Mutating an antibody Fv against a phage tail assembly chaperone

Target, a phage tail assembly chaperone: MKDLLNTSAALDDLLMDEDVLTNGRWIRPDPDRDLRILTKPLGDDYTDMQARLQRKAAQGFGGDTSRLPAAQKRQINAKCLIKHALVNVENCVIGGQELDFDAFCALIQEPRGQKLLGLAFIAANMATDADADELKEAEGN

Starting Fv, with VH and VL each numbered sequentially: VH: QITLKESGPTLVKPTQTLTLTCTFSGFSDSTNGMKASWIRQPPGKALEWLASIYSLDVKFYNPSLKSRLTVTKDTSKNQVVLTMTNMDPVDTATYYCARIHRGTLDYWGQGTLVTVSS VL: DIQMTQSPSSLSTSVGDRVTITCRASQDISIDLAWYQQKPGKAPKLLIYDASNLQSGVASRFSGSGSGTDFTFTISSLQPEDVATYFCQQGDYSSRTFGQGTKLEIK

Predicted structure:
Amino acid sequence: MKDLLNTSAALDDLLMDEDVLTNGRWIRPDPDRDLRILTKPLGDDYTDMQARLQRKAAQGFGGDTSRLPAAQKRQINAKCLIKHALVNVENCVIGGQELDFDAFCALIQEPRGQKLLGLAFIAANMATDADADELKEAEGN
Amino acid sequence: QITLKESGPTLVKPTQTLTLTCTFSGFSDSTNGMKASWIRQPPGKALEWLASIYSLDVKFYNPSLKSRLTVTKDTSKNQVVLTMTNMDPVDTATYYCARIHRGTLDYWGQGTLVTVSS
Amino acid sequence: DIQMTQSPSSLSTSVGDRVTITCRASQDISIDLAWYQQKPGKAPKLLIYDASNLQSGVASRFSGSGSGTDFTFTISSLQPEDVATYFCQQGDYSSRTFGQGTKLEIK
């Protein structure tokens, strides 16, 4: 029984934390920057909304979402992140001004915010993977 | 405590350009606190969103009115300014400015009635 | 783009009664819904944000619930000062859409 409880054989790192699923986790998506994003993992609600919005946008292409312009796909992704993943932001400093969450969400919907949108998407993906990585870091390192 | 006040003309003629100013006061944050939306309400009718402005001059407009609207801000005067071109009698409404906070409109100005008639 | 359908359009009830108003969104808006109170001749006042969170300084008889497309606003015990029109609003950083309103009267 004790050998079956050995942490090297356990699958605890594969379980999603219920608190993270509900409240999100602070993620630093770029280790060279102080930017931190509080975000939930990407889930079914994100995927379902994305599919619905893409299908509606593709009506002019016979429903073929592969024909949507890249800019339109990015804007759909931004809306889905804002609705179903992003919770807060810290240390978002641009032009000597710290942006709050409202300004961050507004900016990532504009073309000039495209790289920040990329970091927001990275942070949401890391929130899923960071659960596993954080458990491994606490155990080994 | 924060307050907002709309100012500008109360009567404009058709085809003229309307300029409204929203002045923020009681405000301690000079950089992020001037996030605002402009909303109008025709007499007895529903509220209609016109435009929003955020930090770094990030702006959004009601698509049905976008060609007629410009929103700007002057942080040195604590002002947000709405310009609406080619006014028509159907644009008669009370015009409000409201502060954006956490995606909602938590403080509203008292509103200013703008009448468009000959 | 997102339509907000609010019901009923008007309601007449007695002091002390429970009041229920609903909003339906034409598509999933998660919890990004606010409720406002507007008294005649006055600007709207925020009551509820994020579907269920009571704004600071708002009486505890007001509450909200729901997520996705169906939302409910409740006054647990109607007071005379609650006579007003109530609006829902979906909160999108790129746009905002208001419900048509519910006129609440005391009978």
């Amino acid at each position: 029984m004790k050998d079956l409880l050995n942490t090297s054989a356990a699958l605890d790192d594969l379980l999603m934390d219920e608190d993270v699923l509900t409240n999100g986790r602070w993620i630093r998506p770029d280790p060279d920057r102080d930017l931190r994003i509080l975000t939930k993992p990407l889930g079914d609600d994100y995927t379902d909304m994305q599919a619905r919005l893409q299908r509606k946008a593709a009506q002019g292409f016979g429903g073929d979402t592969s024909r949507l312009p890249a800019a339109q796909k990015r804007q759909i992704n931004a809306k889905c992140l804002i609705k179903h993943a992003l919770v807060n932001v810290e240390n978002c400093v641009i032009g000597g001004q710290e942006l709050d969450f409202d300004a961050f969400c507004a900016l990532i919907q504009e073309p000039r915010g495209q790289k920040l949108l990329g970091l927001a998407f990275i942070a949401a993906n890391m929130a899923t993977d960071a659960d596993a990585d954080e458990l491994k870091e606490a155990e080994g390192n | 405590q924060i307050t907002l006040k709309e100012s500008g003309p109360t009567l404009v003629k058709p085809t003229q350009t309307l300029t409204l100013t929203c002045t923020f006061s009681g405000f301690s944050d000079s950089t992020n606190g001037m996030k605002a939306s402009w909303i109008r309400q025709p007499p007895g009718k529903a509220l209609e969103w016109l435009a929003s402005i955020y930090s770094l001059d990030v702006k959004f407009y009601n698509p049905s009115l976008k060609s007629r609207l410009t929103v700007t801000k002057d942080t040195s005067k604590n002002q947000v300014v709405l310009t609406m071109t080619n006014m028509d009698p159907v644009d008669t409404a009370t015009y409000y400015c409201a502060r954006i906070h956490r995606g909602t409109l938590d403080y509203w100005g008292q509103g200013t009635l703008v009448t468009v008639s000959s | 783009d997102i339509q907000m359908t609010q019901s009923p359009s008007s309601l007449s009830t007695s002091v002390g009664d429970r009041v229920t108003i609903t909003c339906r969104a034409s598509q999933d808006i998660s919890i990004d819904l606010a409720w406002y109170q507007q008294k005649p001749g006055k600007a709207p006042k925020l009551l509820i944000y994020d579907a269920s969170n009571l704004q600071s300084g708002v009486a505890s008889r007001f509450s909200g619930s729901g997520s996705g497309t169906d939302f409910t606003f409740t006054i647990s015990s109607l007071q005379p000062e609650d006579v007003a029109t109530y609006f829902c609003q979906q909160g999108d950083y790129s746009s905002r859409t208001f419900g048509q309103g519910t006129k609440l009267e005391i009978k």

All structures and binding outcomes described here are computed predictions, not measurements.

How does the VH H101E/T104S mutant bind compared with the starting design?

Result: It is predicted to bind more tightly and becomes the running best. VH H101 only grazes target D102, and the new glutamate puts a like charge beside that aspartate. VH 104 makes no lasting contact in either form. These contacts do not explain the gain.

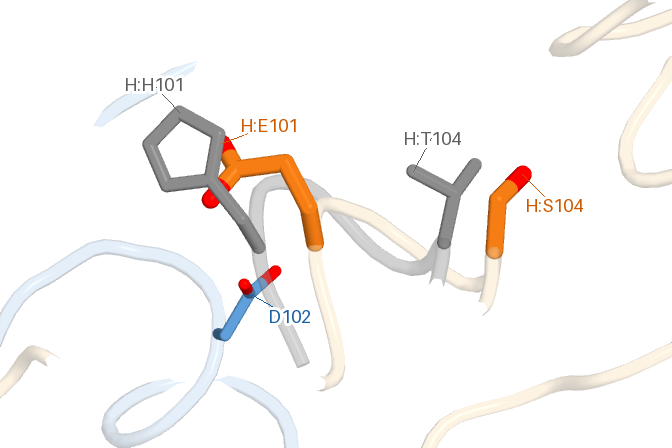
VH H101E/T104S near target D102, with old side chains in gray, new ones in orange and the target in blue. Only one of the repeated predictions is pictured each time, with dashes for its possible hydrogen bonds; the description keeps to bonds found in a majority of the models.

What is the expected effect of VL R96F on binding?

Result: It is expected to enhance binding, and the mutation is kept. Neither residue at this CDR-L3 position steadily touches the target. Trading a charge for an aromatic ring may help indirectly, perhaps through packing within the Fv.

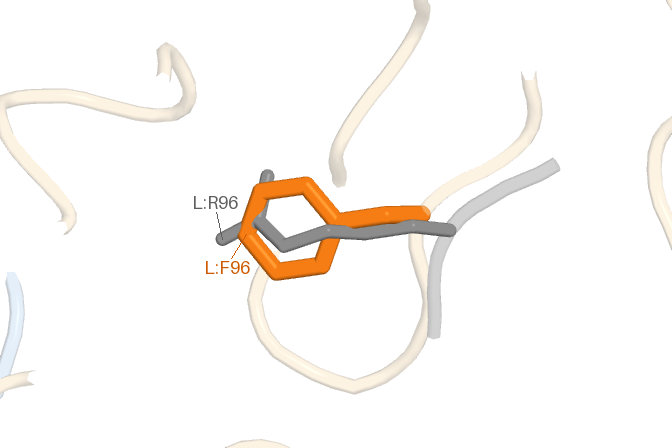
VL R96F, with no target residue close enough to show.

Does VH S30I disrupt association with the target?

Result: No, predicted association is about the same, and the running best stands. This CDR-H1 position has no stable contact before or after, so the added hydrophobic bulk seems to find nothing to rest against.

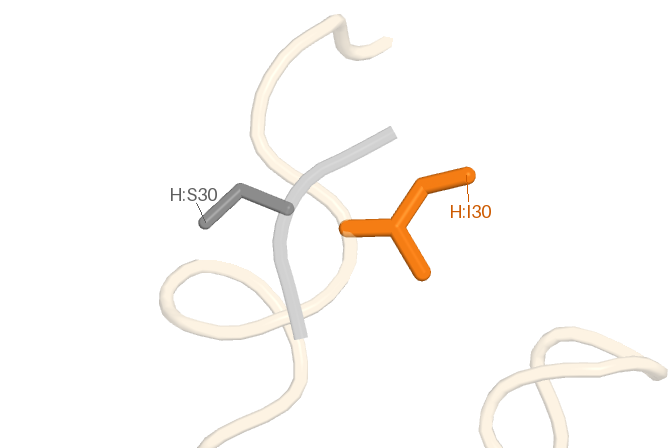
VH S30I, with no target residue nearby.

Is VH F60Y/VL S30N an improvement over the running best?

Result: No, it is predicted to be on par and is not kept. In CDR-H2, the tyrosine still lies against target A106 and adds a hydrogen bond to its backbone. In CDR-L1, the asparagine preserves serine's packing and backbone hydrogen bond at target K83 and also reaches target H84. The extra contacts bring no evident benefit.

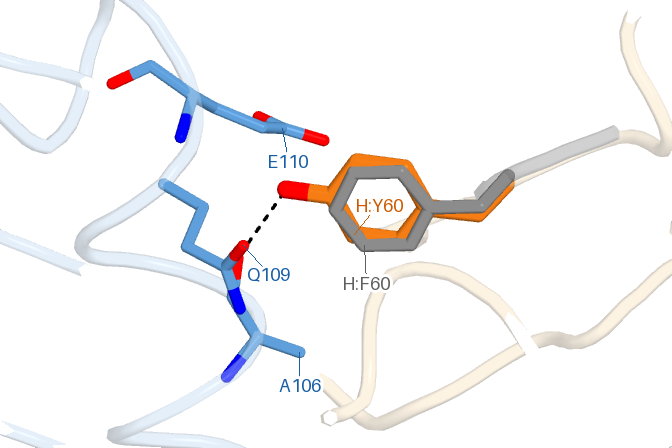
VH F60Y with target A106, Q109 and E110.

How does the VL S94K mutant compare with the running best?

Result: It is predicted to bind far more weakly and is dropped. The CDR-L3 serine hydrogen-bonds to target K79 and Q109, whereas lysine merely leans on Q109. Other contacts rearrange, and VL D28 loses its hydrogen bond to target H84. A small hydroxyl probably suits this spot better than a long, positive side chain beside target K79.

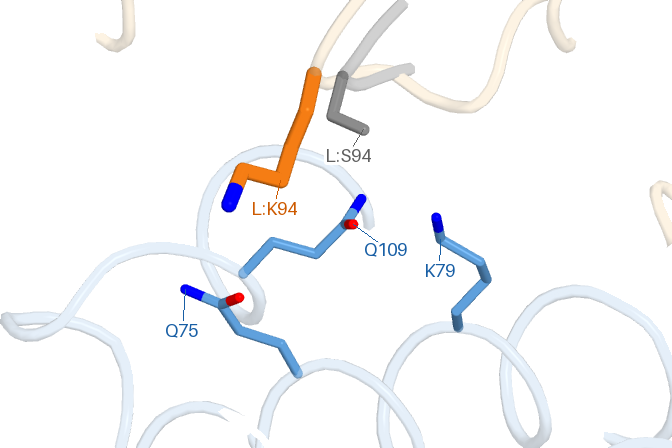
VL S94K with target Q75, K79 and Q109.

What should VH K35H/D57Y do to binding?

Result: It is expected to diminish binding greatly, so neither mutation stays. VH K35 in CDR-H1 forms salt bridges with target D100 and D102, while histidine manages only a hydrogen bond to D100. VH Y57 gains contacts with target I94, G95 and R112, but the pose shifts and VH L56 leaves target I94 and L99. Losing the positive charge is a plausible cause, though the two mutations are not tested separately.

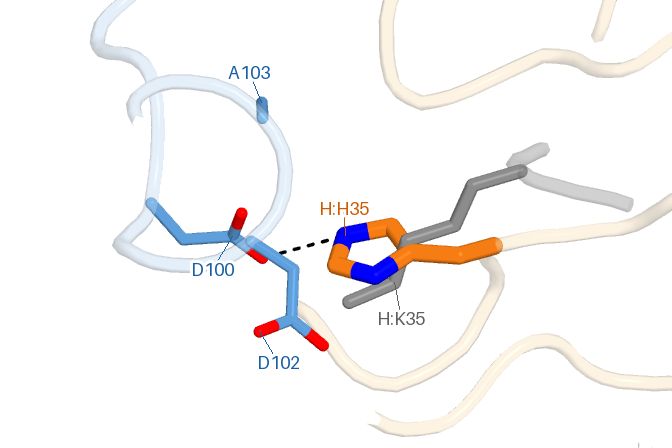
VH K35H with target D100, D102 and A103.

Does VL Y93H disrupt association?

Result: Yes, modelled association is weaker, and tyrosine stays. This CDR-L3 ring nestles against target I82, D102, C105 and A106 and hydrogen-bonds to D102. Histidine retains everything except the contact with I82, suggesting that the larger ring's reach matters.

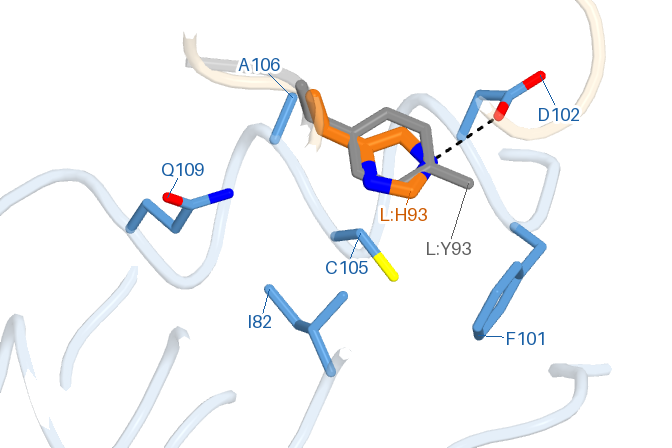
VL Y93H with target I82, D102, C105 and A106.

Does VH R102I improve on the running best?

Result: No, it is predicted to be a large step backward and is discarded. The CDR-H3 arginine hydrogen-bonds to the backbone of target V87 and lies against target F101. Isoleucine loses both, keeping only the bond from its own backbone to target D102. The site appears to need a long side chain with a polar tip.

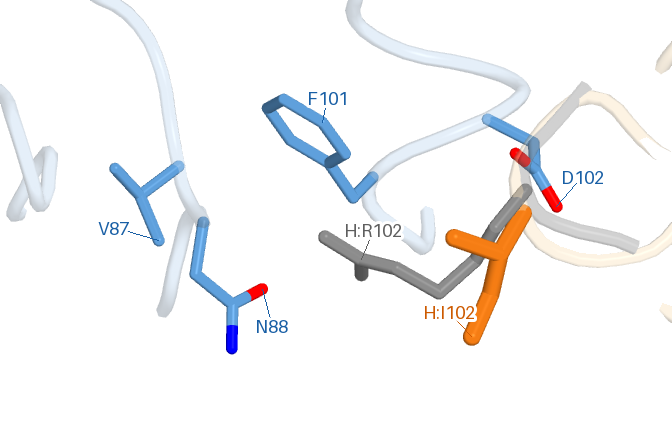
VH R102I with target V87, N88, F101 and D102.

How does the VH V58Y mutant bind relative to the running best?

Result: It is predicted to bind far more weakly, so valine remains. That CDR-H2 valine fits against target A106, L107 and E110. Tyrosine may be too bulky there, but the mutant yields no reliable pose in which to check.

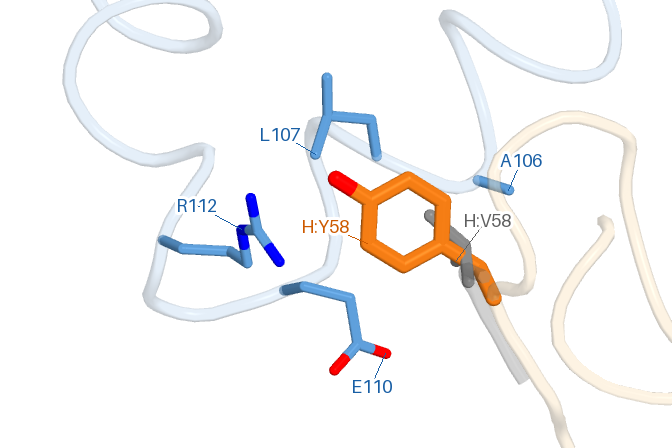
VH V58Y with target A106, L107, E110 and R112.

What effect is expected from VH G103L/L105F?

Result: It is expected to enhance binding, and both mutations join the running best. In CDR-H3, VH G103 brushes target D102, while its leucine replacement brushes target K83. VH 105 has no persistent contact either way. The contacts do not account for the gain, which might come from a better-supported loop.

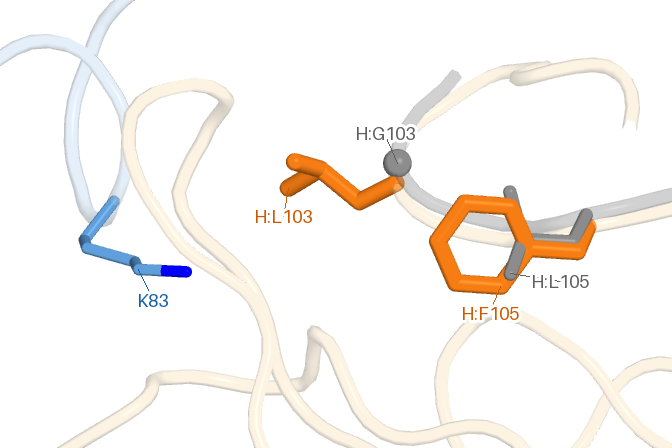
VH G103L/L105F with target K83.

Does VH N32Q disrupt association with the target?

Result: No, computed association is essentially unaffected, and asparagine is retained. In CDR-H1 it hydrogen-bonds to the backbone of target E98 and rests on target D100. The longer glutamine loses the bond and only skims D100, so these contacts seem dispensable.

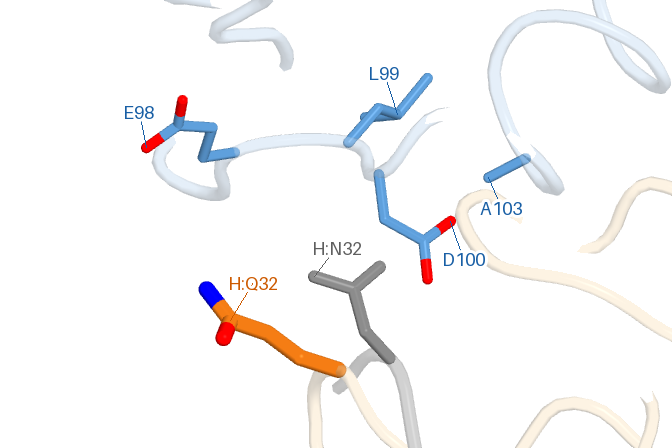
VH N32Q with target E98, L99, D100 and A103.

Is VH Y54D/VL Y93D an improvement?

Result: No, it is a major predicted setback and is not carried forward. VH Y54 covers target A103 and A106, while VL Y93 meets the same helix and target I82. The mutant cannot be placed with confidence. Removing both rings and adding negative charge near target D102 could each hurt, and the blame cannot be divided between the mutations.

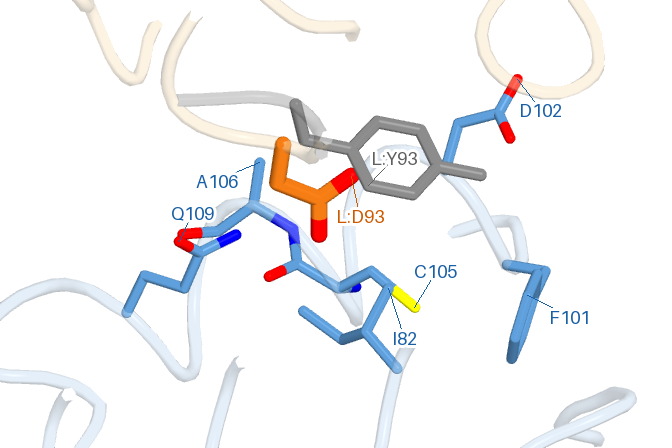
VL Y93D laid onto the earlier design's pose, with target I82, D102, C105 and A106.

How does VL D32Y/Y93I compare with the running best?

Result: It is predicted to bind far more weakly and is set aside. VL D32 forms a salt bridge with target K83, which tyrosine replaces with packing alone. VL I93 loses both the contact with target I82 and the hydrogen bond to target D102. Either mutation could be responsible, although the loss of I82 echoes VL Y93H.

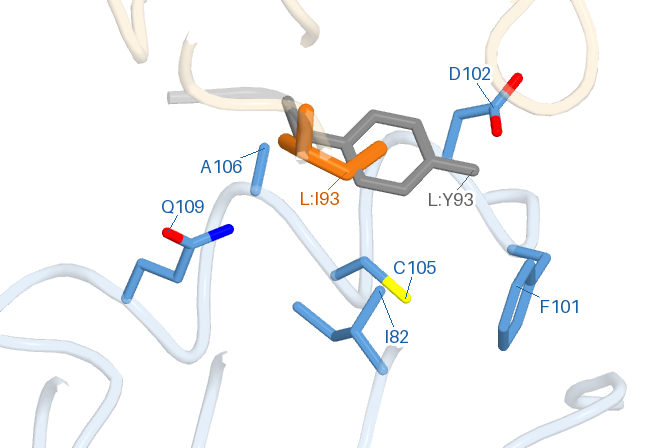
VL Y93I with target I82, D102, C105 and A106.

What is the expected effect of the reversion VH E101H?

Result: It is expected to have little or no effect, so glutamate stays. Histidine removes the like charge near target D102 and hardly touches it, while VL D28 gains a salt bridge with target R52. This hints that VH T104S mattered in the earlier gain, but other residues have changed since then.

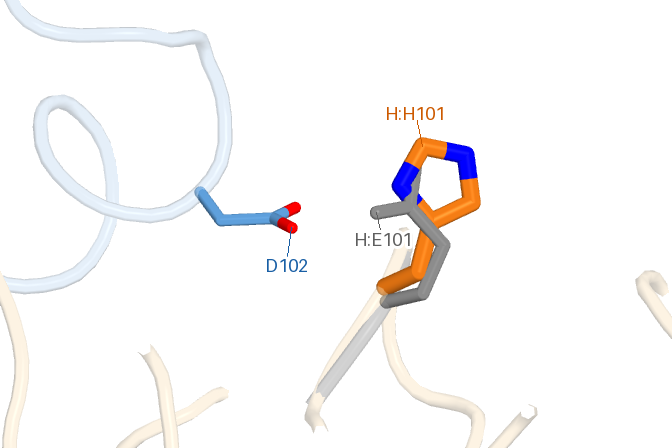
VH E101H with target D102.

Does VH V58K/VL Q27T disrupt association?

Result: Yes, predicted association is badly disrupted, and the running best stands. VH K58 gains a salt bridge with target E110 but gives up valine's contact with target L107. VL 27 only grazes the target in either form. Together with VH V58Y, this suggests a need for compact hydrophobic packing, though a role for VL Q27T is not excluded.

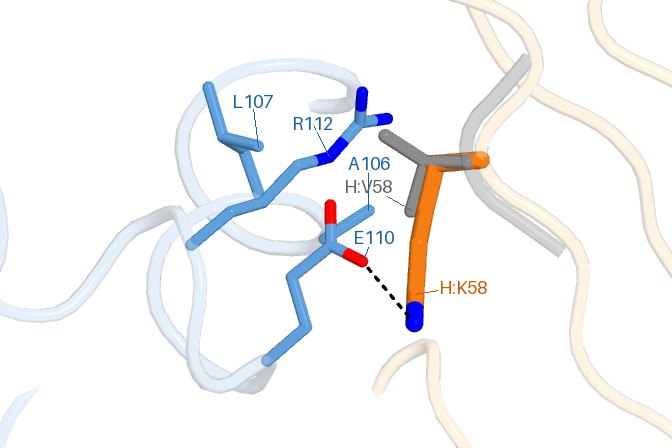
VH V58K with target A106, L107, E110 and R112.

The best design overall carries VH H101E/G103L/T104S/L105F and VL R96F. It is predicted to bind far better than the starting Fv, with a confidently modelled interface.

Its sequence: VH: QITLKESGPTLVKPTQTLTLTCTFSGFSDSTNGMKASWIRQPPGKALEWLASIYSLDVKFYNPSLKSRLTVTKDTSKNQVVLTMTNMDPVDTATYYCARIERLSFDYWGQGTLVTVSS VL: DIQMTQSPSSLSTSVGDRVTITCRASQDISIDLAWYQQKPGKAPKLLIYDASNLQSGVASRFSGSGSGTDFTFTISSLQPEDVATYFCQQGDYSSFTFGQGTKLEIK

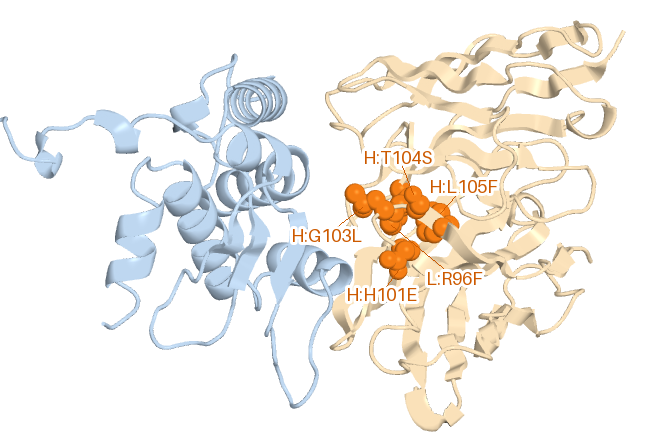
The final complex, with the target in pale blue, the binder in pale orange and side chains that differ from the start as orange spheres.

What does this target want from a binder?

The predictions favor complementary charges: VH K35 against target D100 and D102, VL D32 against target K83, and VL D92 against target K79, though none is tested alone. They favor aromatic rings at VH 54 and 60 and a compact hydrophobic residue at VH 58 around target A106, with VL Y93 reaching target I82. A long hydrogen-bond donor suits VH 102, and a small hydroxyl suits VL 94.

They argue against shrinking VL Y93, enlarging VH V58, putting lysine at VL 94 or replacing VH R102 with a shorter nonpolar residue. The predicted gains all come from CDR-H3 and CDR-L3 positions with little direct target contact, so the favored approach is to preserve the main contacts and vary the residues around them.